User: The target is a centromere protein J C-terminal domain-containing protein from Aphanomyces astaci, possibly just one domain of it.

Target sequence: MSRVLCSYIQELHPNSSEVEEIRHSGGKVERRYASGPLLKSFQFANGTEKDVYKDGHSVVRFSNGDVKEVETHHANGAKEISFVDGTTKRIETNGDEWSTFPDGTRMVEAKSGFREVINPDGSRARDYPDGRTTWITPQGVEQPVQYKRPTA

Starting minibinder: SEEEIKEAIRRELERRLREYQRRIRALSKEFKKAGESSAMRIVMMLMDLRFRANKIRKILRIL

Predicted starting complex, target first:
């Protein structure tokens, strides 16, 4: 383990100064900061980076996959995930998951089993925990649906 | 090895996710053109595909 003060790091995080760099087996590099908003940062062998902030939030920036791009872990425990395709997801502290897709469609998946898709035109499809499925028209009229879901 | 198996699973799930995304895009175009009864059917198909895609995203998050 070695400690390094590095001007290069100050260029990336100009309000922070690195106090220590730790090179782990397997290629992970950890940097610890004395000043500024960062507590520490990691660079993983695959190029993924993680910044841990003094206020308790953290940000992961992926470099290695087709699926995730950035993941933010908020201090209160909620998470936000930006995917490569433009989809974003928020995972609330109660476990409910909200998605926003590139076309503006929104979706919720609650731990209770409630699920809803909200289309850009205002129409919705809802699955209730009791097994009911409903369609809501763009005008806001909710009606039961007897529709066989496609398999596979 | 365990790591090789995880990577193979990840790649297959990513392939499936891309396929679901293609199907979602195609149906989304059809939804824009749909009349009222067709719109309901297409939204239900999209709902199913989006939930399946999100299930894959959830698995990929923990791999």
């Amino acid at each position: 383990m070695s400690r390094v003060l590095c001007s290069y790091i100050q260029e990336l995080h100009p309000n922070s100064s690195e106090v220590e760099e730790i090179r782990h087996s397997g290629g992970k590099v950890e940097r610890r900061y004395a000043s500024g908003p960062l507590l520490k940062s990691f660079q993983f062998a695959n190029g993924t980076e993680k910044d841990v902030y003094k206020d308790g939030h953290s940000v992961v920036r992926f470099s290695n996959g087709d699926v995730k791009e950035v993941e933010t872990h908020h201090a209160n425990g909620a998470k936000e995930i930006s995917f490569v395709d433009g989809t974003t997801k928020r995972i609330e502290t109660n476990g409910d998951e909200w998605s926003t897709f590139p076309d503006g469609t929104r979706m919720v998946e609650a731990k209770s089993g409630f699920r809803e898709v909200i289309n850009p035109d205002g129409s919705r499809a809802r699955d209730y925990p009791d097994g009911r499925t409903t369609w809501i028209t763009p005008q806001g009229v909710e009606q039961p649906v007897q529709y066989k879901r496609p398999t596979a | 090895s365990e790591e090789e198996i995880k990577e193979a699973i990840r790649r297959e799930l990513e392939r499936r996710l891309r396929e679901y995304q293609r199907r979602i895009r195609a149906l989304s175009k059809e939804f824009k053109k749909a009349g009222e009864s067709s719109a309901m059917r297409i939204v239900m198909m999209l709902m199913d595909l989006r939930f399946r895609a999100n299930k894959i995203r959830k698995i990929l998050r923990i791999l």

What is the site like?

Model: It is mostly a surface of beta strands, mixing hydrophobic residues such as Phe101, Val117 and Trp135 with charged ones such as Lys89, Glu109 and Arg115. The 63-residue binder has two helices and meets the site mainly through the second. All structures and outcomes here are computed, and none has been checked by experiment.

User: What does the binder mutation Arg50Ile do?

Model: It gives a predicted loss. Arg50 lies against the target's Phe101, Thr105 and Met107 and forms a salt bridge with its Asp103. With isoleucine, the binder cannot be placed reliably, perhaps because this short, uncharged side chain replaces neither the reach nor the charge.

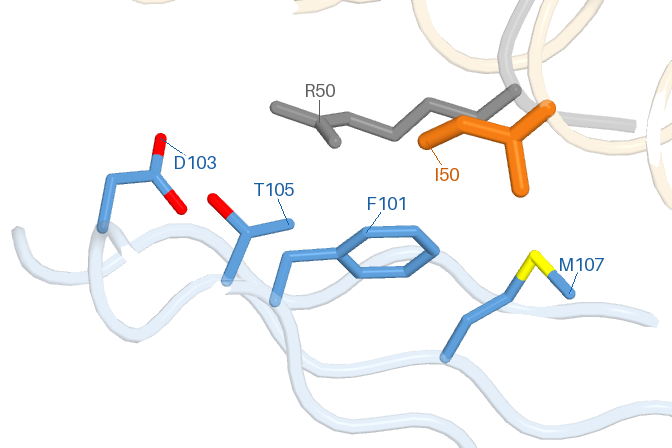
Arg50Ile, with the old side chain gray, the new one orange, and target Phe101, Asp103, Thr105 and Met107 blue. Dashes in these pictures mark polar contacts in a single prediction; only those that persist from model to model count as bonds in the text.

User: And Met47Arg?

Model: The calculation disfavors it. Met47 nestles among target Arg115, Val117, Ala125 and Asp127, whereas the variant's position is uncertain. A positive charge may sit poorly in this partly hydrophobic spot beside another arginine.

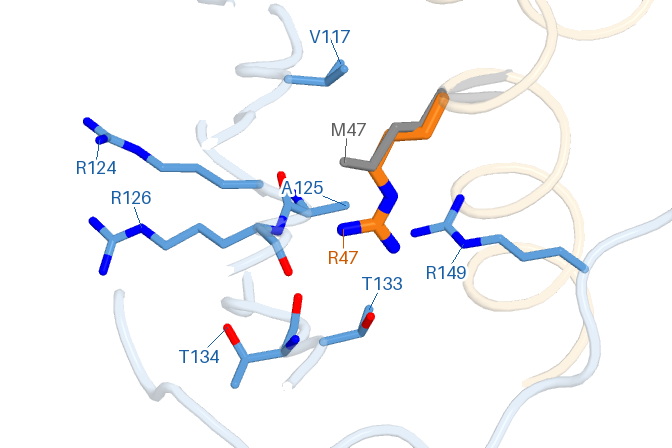
Met47Arg overlaid on the earlier design's pose, with target Val117, Ala125 and Thr133.

User: What about Asp48Ser/Arg52Met?

Model: The predicted effect is negative. Asp48 grazes Arg149 and Pro150 in the target's tail, and Arg52 rests on its Ala152. No dependable arrangement emerges for the variant, and neither mutation can be blamed individually.

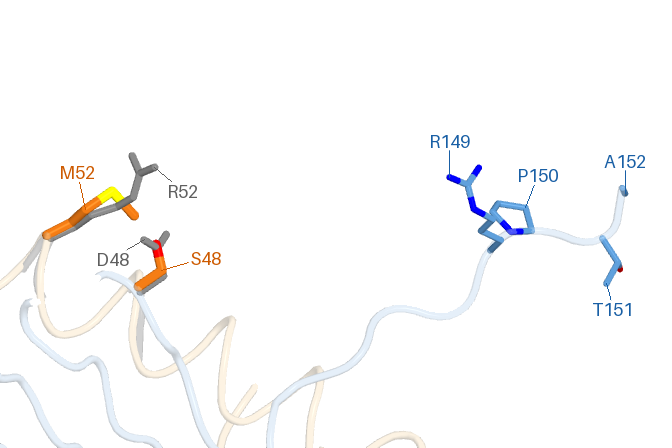
Asp48Ser/Arg52Met with target Arg149, Pro150 and Ala152.

User: How does Arg23Asn/Arg52Met/Leu60His fare?

Model: It is computed to be about neutral, so the starting design remains the current lead. Position 23 has no lasting contact either way, Met52 lets go of target Ala152, and His60 touches target Val67 as leucine did. Tolerance of Met52 here suggests that the previous loss involves Asp48Ser.

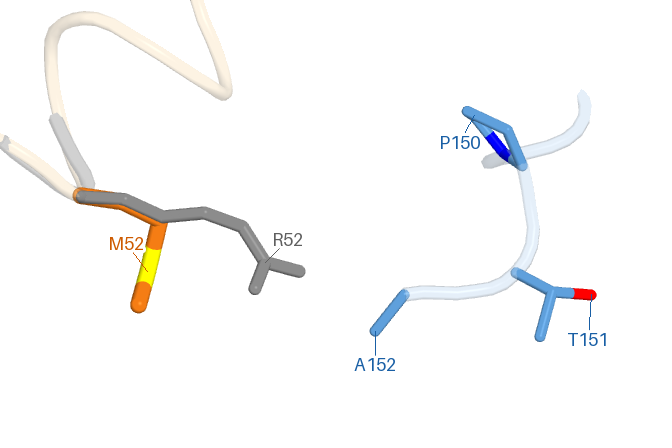
Arg52Met with target Pro150, Thr151 and Ala152.

User: What happens with Glu14Gln/Phe51Thr?

Model: This step brings a predicted gain and becomes the current lead. Glu14 sat near the like-charged target Asp66, while Gln14 just brushes target Asn64. Phe51 pressed against target Met107, Glu109, Arg115 and Val117; Thr51 instead hydrogen-bonds to Glu109 and Arg115. Binder Asp48 gains a salt bridge to target Arg115 and a hydrogen bond to Tyr147, though binder Arg52 leaves the tail. Less repulsion and better polar pairing could both contribute.

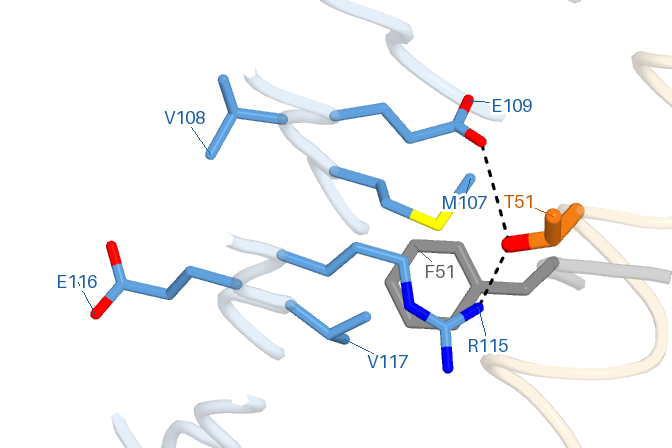
Phe51Thr with target Met107, Glu109, Arg115 and Val117.

User: And Val43Thr on that design?

Model: It is favored by the calculation and carried forward. Val43 leaned on target Trp135. Threonine keeps that contact, adds target Val117 and hydrogen-bonds to Asn119. It has nearly valine's shape, so the benefit plausibly comes from offering a hydroxyl where hydrophobic surface meets a polar neighbor.

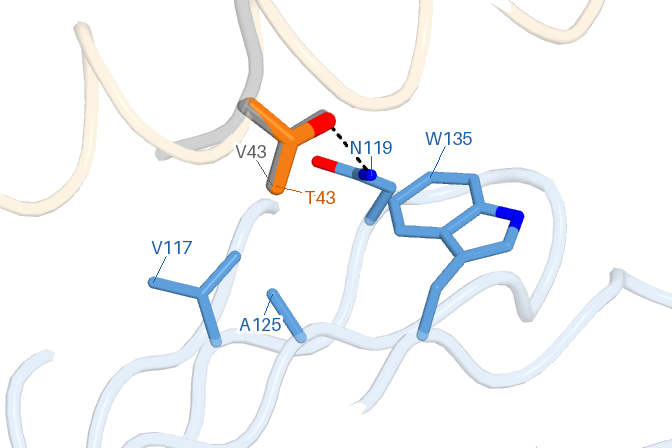
Val43Thr with target Val117, Asn119 and Trp135.

User: What does Ala39Leu/Thr43Leu/Arg50Phe do?

Model: The result is a large predicted loss. Ala39 only skimmed target Trp135, while Thr43 bonded to target Asn119 and Arg50 paired with target Asp103. The replacements can make neither polar interaction, and the leucines may crowd the surface, but the variant has no trustworthy placement to show the cause.

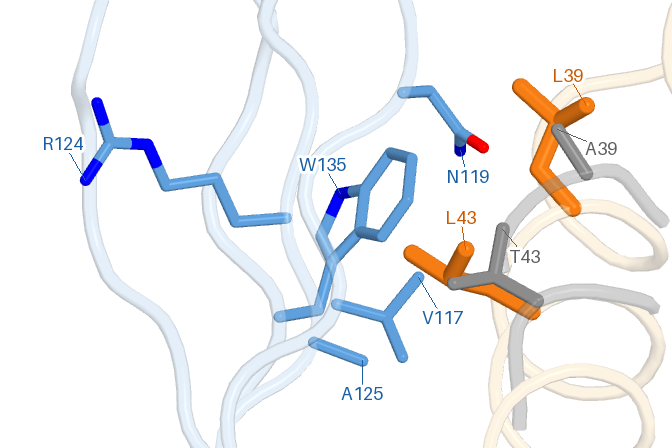
Ala39Leu/Thr43Leu with target Val117, Asn119 and Trp135.

User: How about Asn54Ala/Arg57Tyr?

Model: The prediction is essentially unchanged, and the current lead stays. Ala54 gives up asparagine's hydrogen bonds to target Ser99 and Glu109. Tyr57 stays on target Phe83 and trades a salt bridge with Asp85 for contact with Glu69. Either those polar links matter little or the effects offset each other.

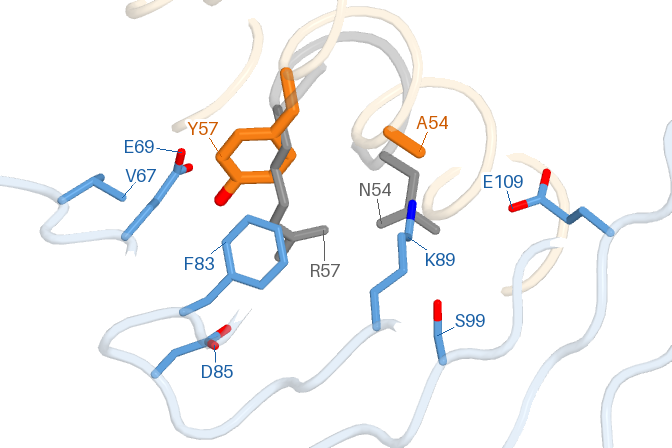
Asn54Ala/Arg57Tyr with target Glu69, Phe83, Asp85, Ser99 and Glu109.

User: And Glu36Leu/Asn54Glu?

Model: That pair is computed to be unfavorable. Position 36 makes only glancing contact before and after. Glu54 exchanges asparagine's hydrogen bonds for a salt bridge with target Lys89, but also approaches target Glu97. Repulsion there may outweigh the new pairing, although this step does not isolate it.

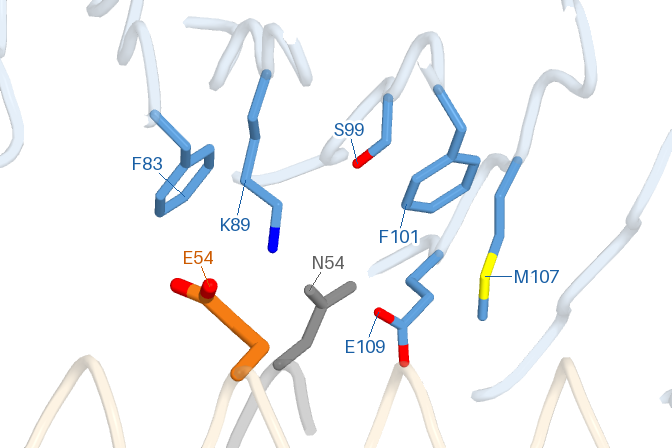
Asn54Glu with target Lys89, Ser99 and Glu109.

User: What comes of Met40Arg/Asn54Ser?

Model: The predicted effect is positive, making this the current lead. Arg40 lies on target Trp135 and Val145 as methionine did, which its long hydrocarbon stem allows. Ser54 hydrogen-bonds to target Lys89 in place of Ser99 and Glu109, engaging the lysine without a negative charge. Either mutation could be responsible.

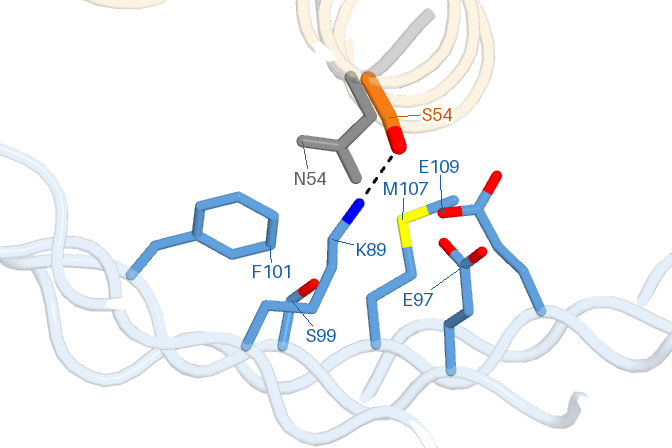
Asn54Ser with target Lys89, Glu97, Ser99 and Glu109.

User: What about Arg50Trp?

Model: It is disfavored by the calculation. In the current lead, Arg50 touches target Phe101 and pairs with Asp103. Tryptophan spreads across target Phe101, Thr105, Met107 and Val117, but in this background the broader packing apparently does not repay the lost salt bridge.

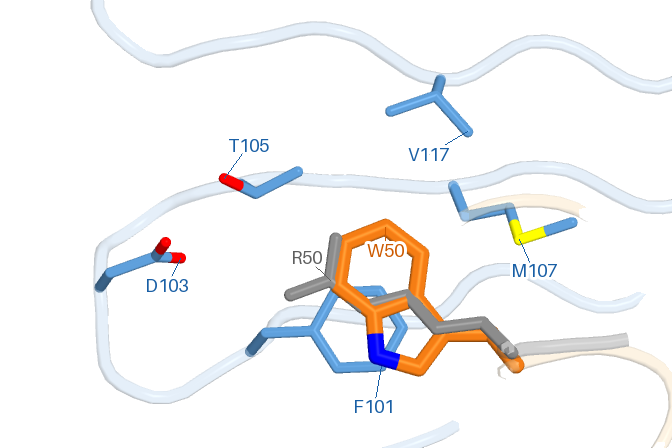
Arg50Trp with target Phe101, Asp103, Met107 and Val117.

User: And Glu19Ala/Met44Phe/Arg50Trp?

Model: The calculation puts it about level with the current lead, which is kept. Position 19 has no steady partner, and Trp50 makes the same trade as before. Phe44 retains methionine's contacts with target Ala125, Thr133 and Tyr147 and adds Arg126 and Val145, which may offset the cost of Trp50.

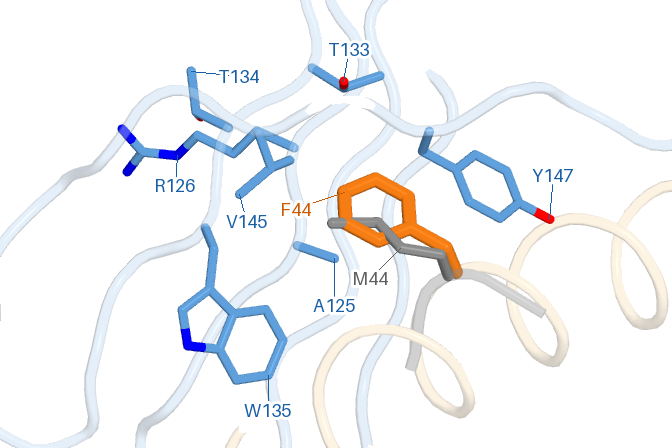
Met44Phe with target Ala125, Arg126, Thr133, Val145 and Tyr147.

User: How does Arg40Tyr/Arg50His/Arg57His do?

Model: A predicted loss follows. Tyr40 preserves the packing against target Trp135 and Val145. His50 touches target Phe101 and Met107, while His57 stays on target Phe83 and hydrogen-bonds to Glu69. Histidine is mostly uncharged, and the salt bridges to target Asp103 and Asp85 disappear, possibly with too little in return.

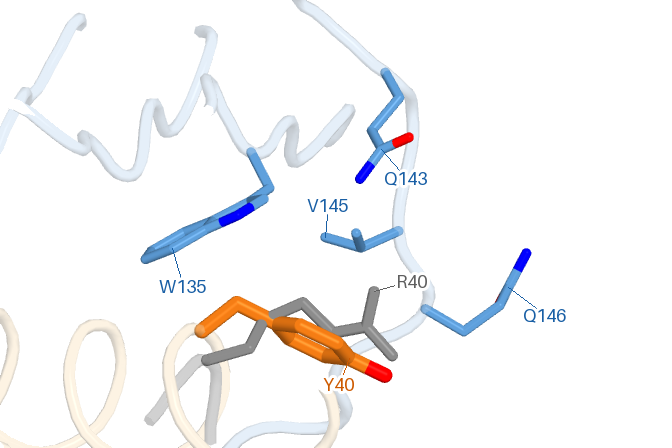
Arg40Tyr with target Trp135, Gln143 and Val145.

User: What does Ser28Lys/Phe31Lys do?

Model: It is computed to be unfavorable. On the first helix, position 28 hardly reaches target Asp103 with either side chain. Lys31 hydrogen-bonds to target Asn119, where phenylalanine simply rested. Binder Arg57 loses its salt bridge with target Asp85, but other contacts form, leaving no clear explanation.

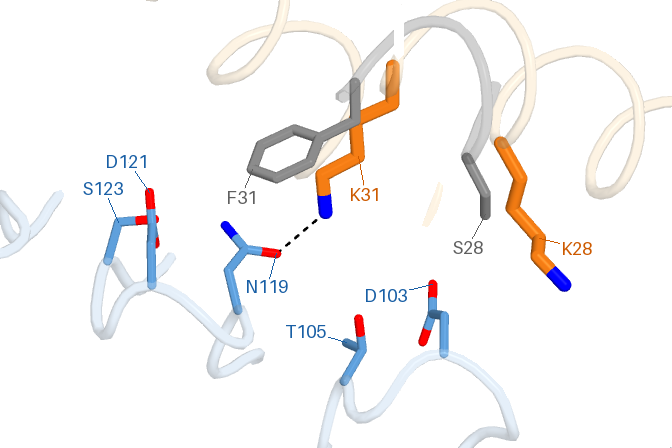
Ser28Lys/Phe31Lys with target Asp103, Asn119 and Asp121.

User: And Met47Tyr?

Model: The predicted effect is strongly negative. Tyrosine keeps methionine's contacts with target Met107, Arg115 and Val117, adds Glu109 and hydrogen-bonds to Arg115. However, binder Asp48 loses its salt bridge to target Arg115, and binder Thr51 its hydrogen bond to target Glu109. The rigid ring seems to disturb a polar network that flexible methionine accommodates.

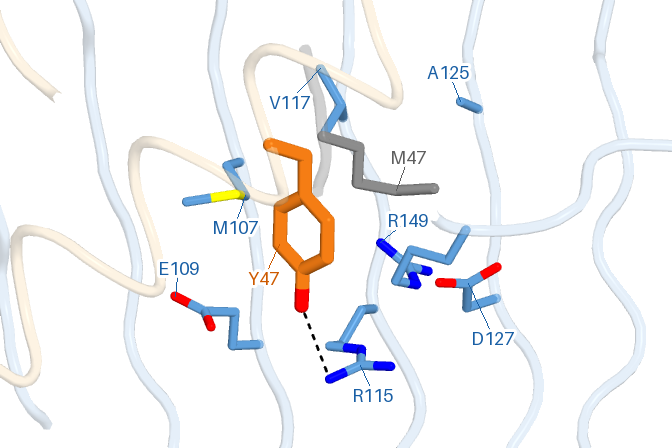
Met47Tyr with target Met107, Glu109, Arg115 and Val117.

User: What about Phe31Lys/Met44Phe/Arg50Trp?

Model: This combination is computed to be favorable and becomes the current lead. Lys31 replaces packing on target Asn119 with a hydrogen bond, Phe44 extends to target Val145, and Trp50 trades its predecessor's salt bridge for the patch around target Phe101. Binder Met47 gains contact with target Glu116 and Ala125, and binder Asp48 bonds to target Tyr147. Each mutation appeared earlier in a neutral or losing step, so their value seems to depend on one another.

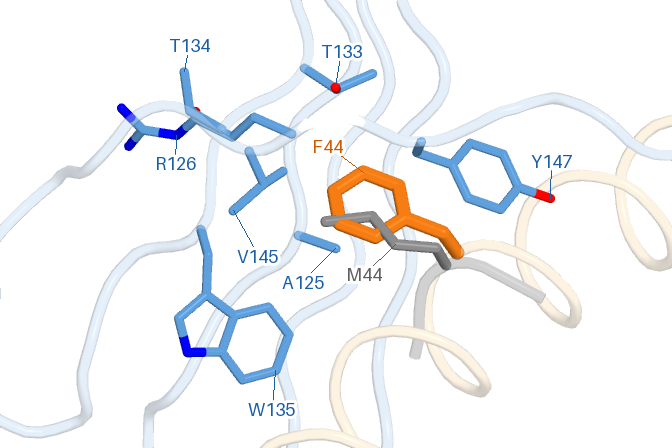
Met44Phe with target Ala125, Thr133, Val145 and Tyr147.

User: Which design is best overall?

Model: That one, with a confidently modelled interface and a large predicted gain over the start. It carries Glu14Gln/Phe31Lys/Met40Arg/Val43Thr/Met44Phe/Arg50Trp/Phe51Thr/Asn54Ser.

Final sequence: SEEEIKEAIRRELQRRLREYQRRIRALSKEKKKAGESSARRITFMLMDLWTRASKIRKILRIL

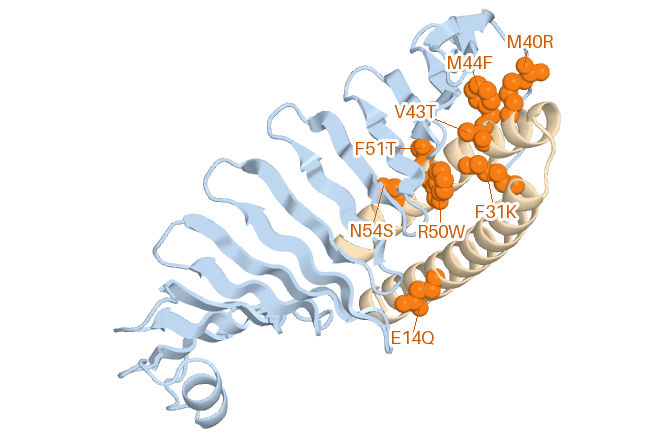
The final complex, with the target pale blue, the binder pale orange and side chains that differ from the start as orange spheres.

User: So what does this target want from a binder?

Model: The predictions favor a helix that combines hydrophobic packing with well-matched polar partners. Binder Arg40 and Phe44 cover the region of target Trp135, Val145 and Tyr147, flexible Met47 sits over target Val117, and Trp50 covers target Phe101 and Met107. That tryptophan is favored only alongside binder Phe44 and Lys31; when position 50 changes alone, arginine is preferred.

Small hydroxyl side chains suit binder positions 43, 51 and 54, near target Asn119, Arg115 and Lys89 respectively, although only Thr43 is assessed alone. Salt bridges complete the modelled interface: binder Asp48 with target Arg115 and Arg149, binder Lys58 with target Glu97, and binder Arg57 and Arg61 with target Glu69.

In the binder, the predictions argue against arginine or tyrosine at 47 and isoleucine at 50. Less certainly, because other mutations accompany them, they disfavor leucine at 43, serine at 48, phenylalanine or histidine at 50, and glutamate at 54. Extra packing should be weighed against the polar links it displaces.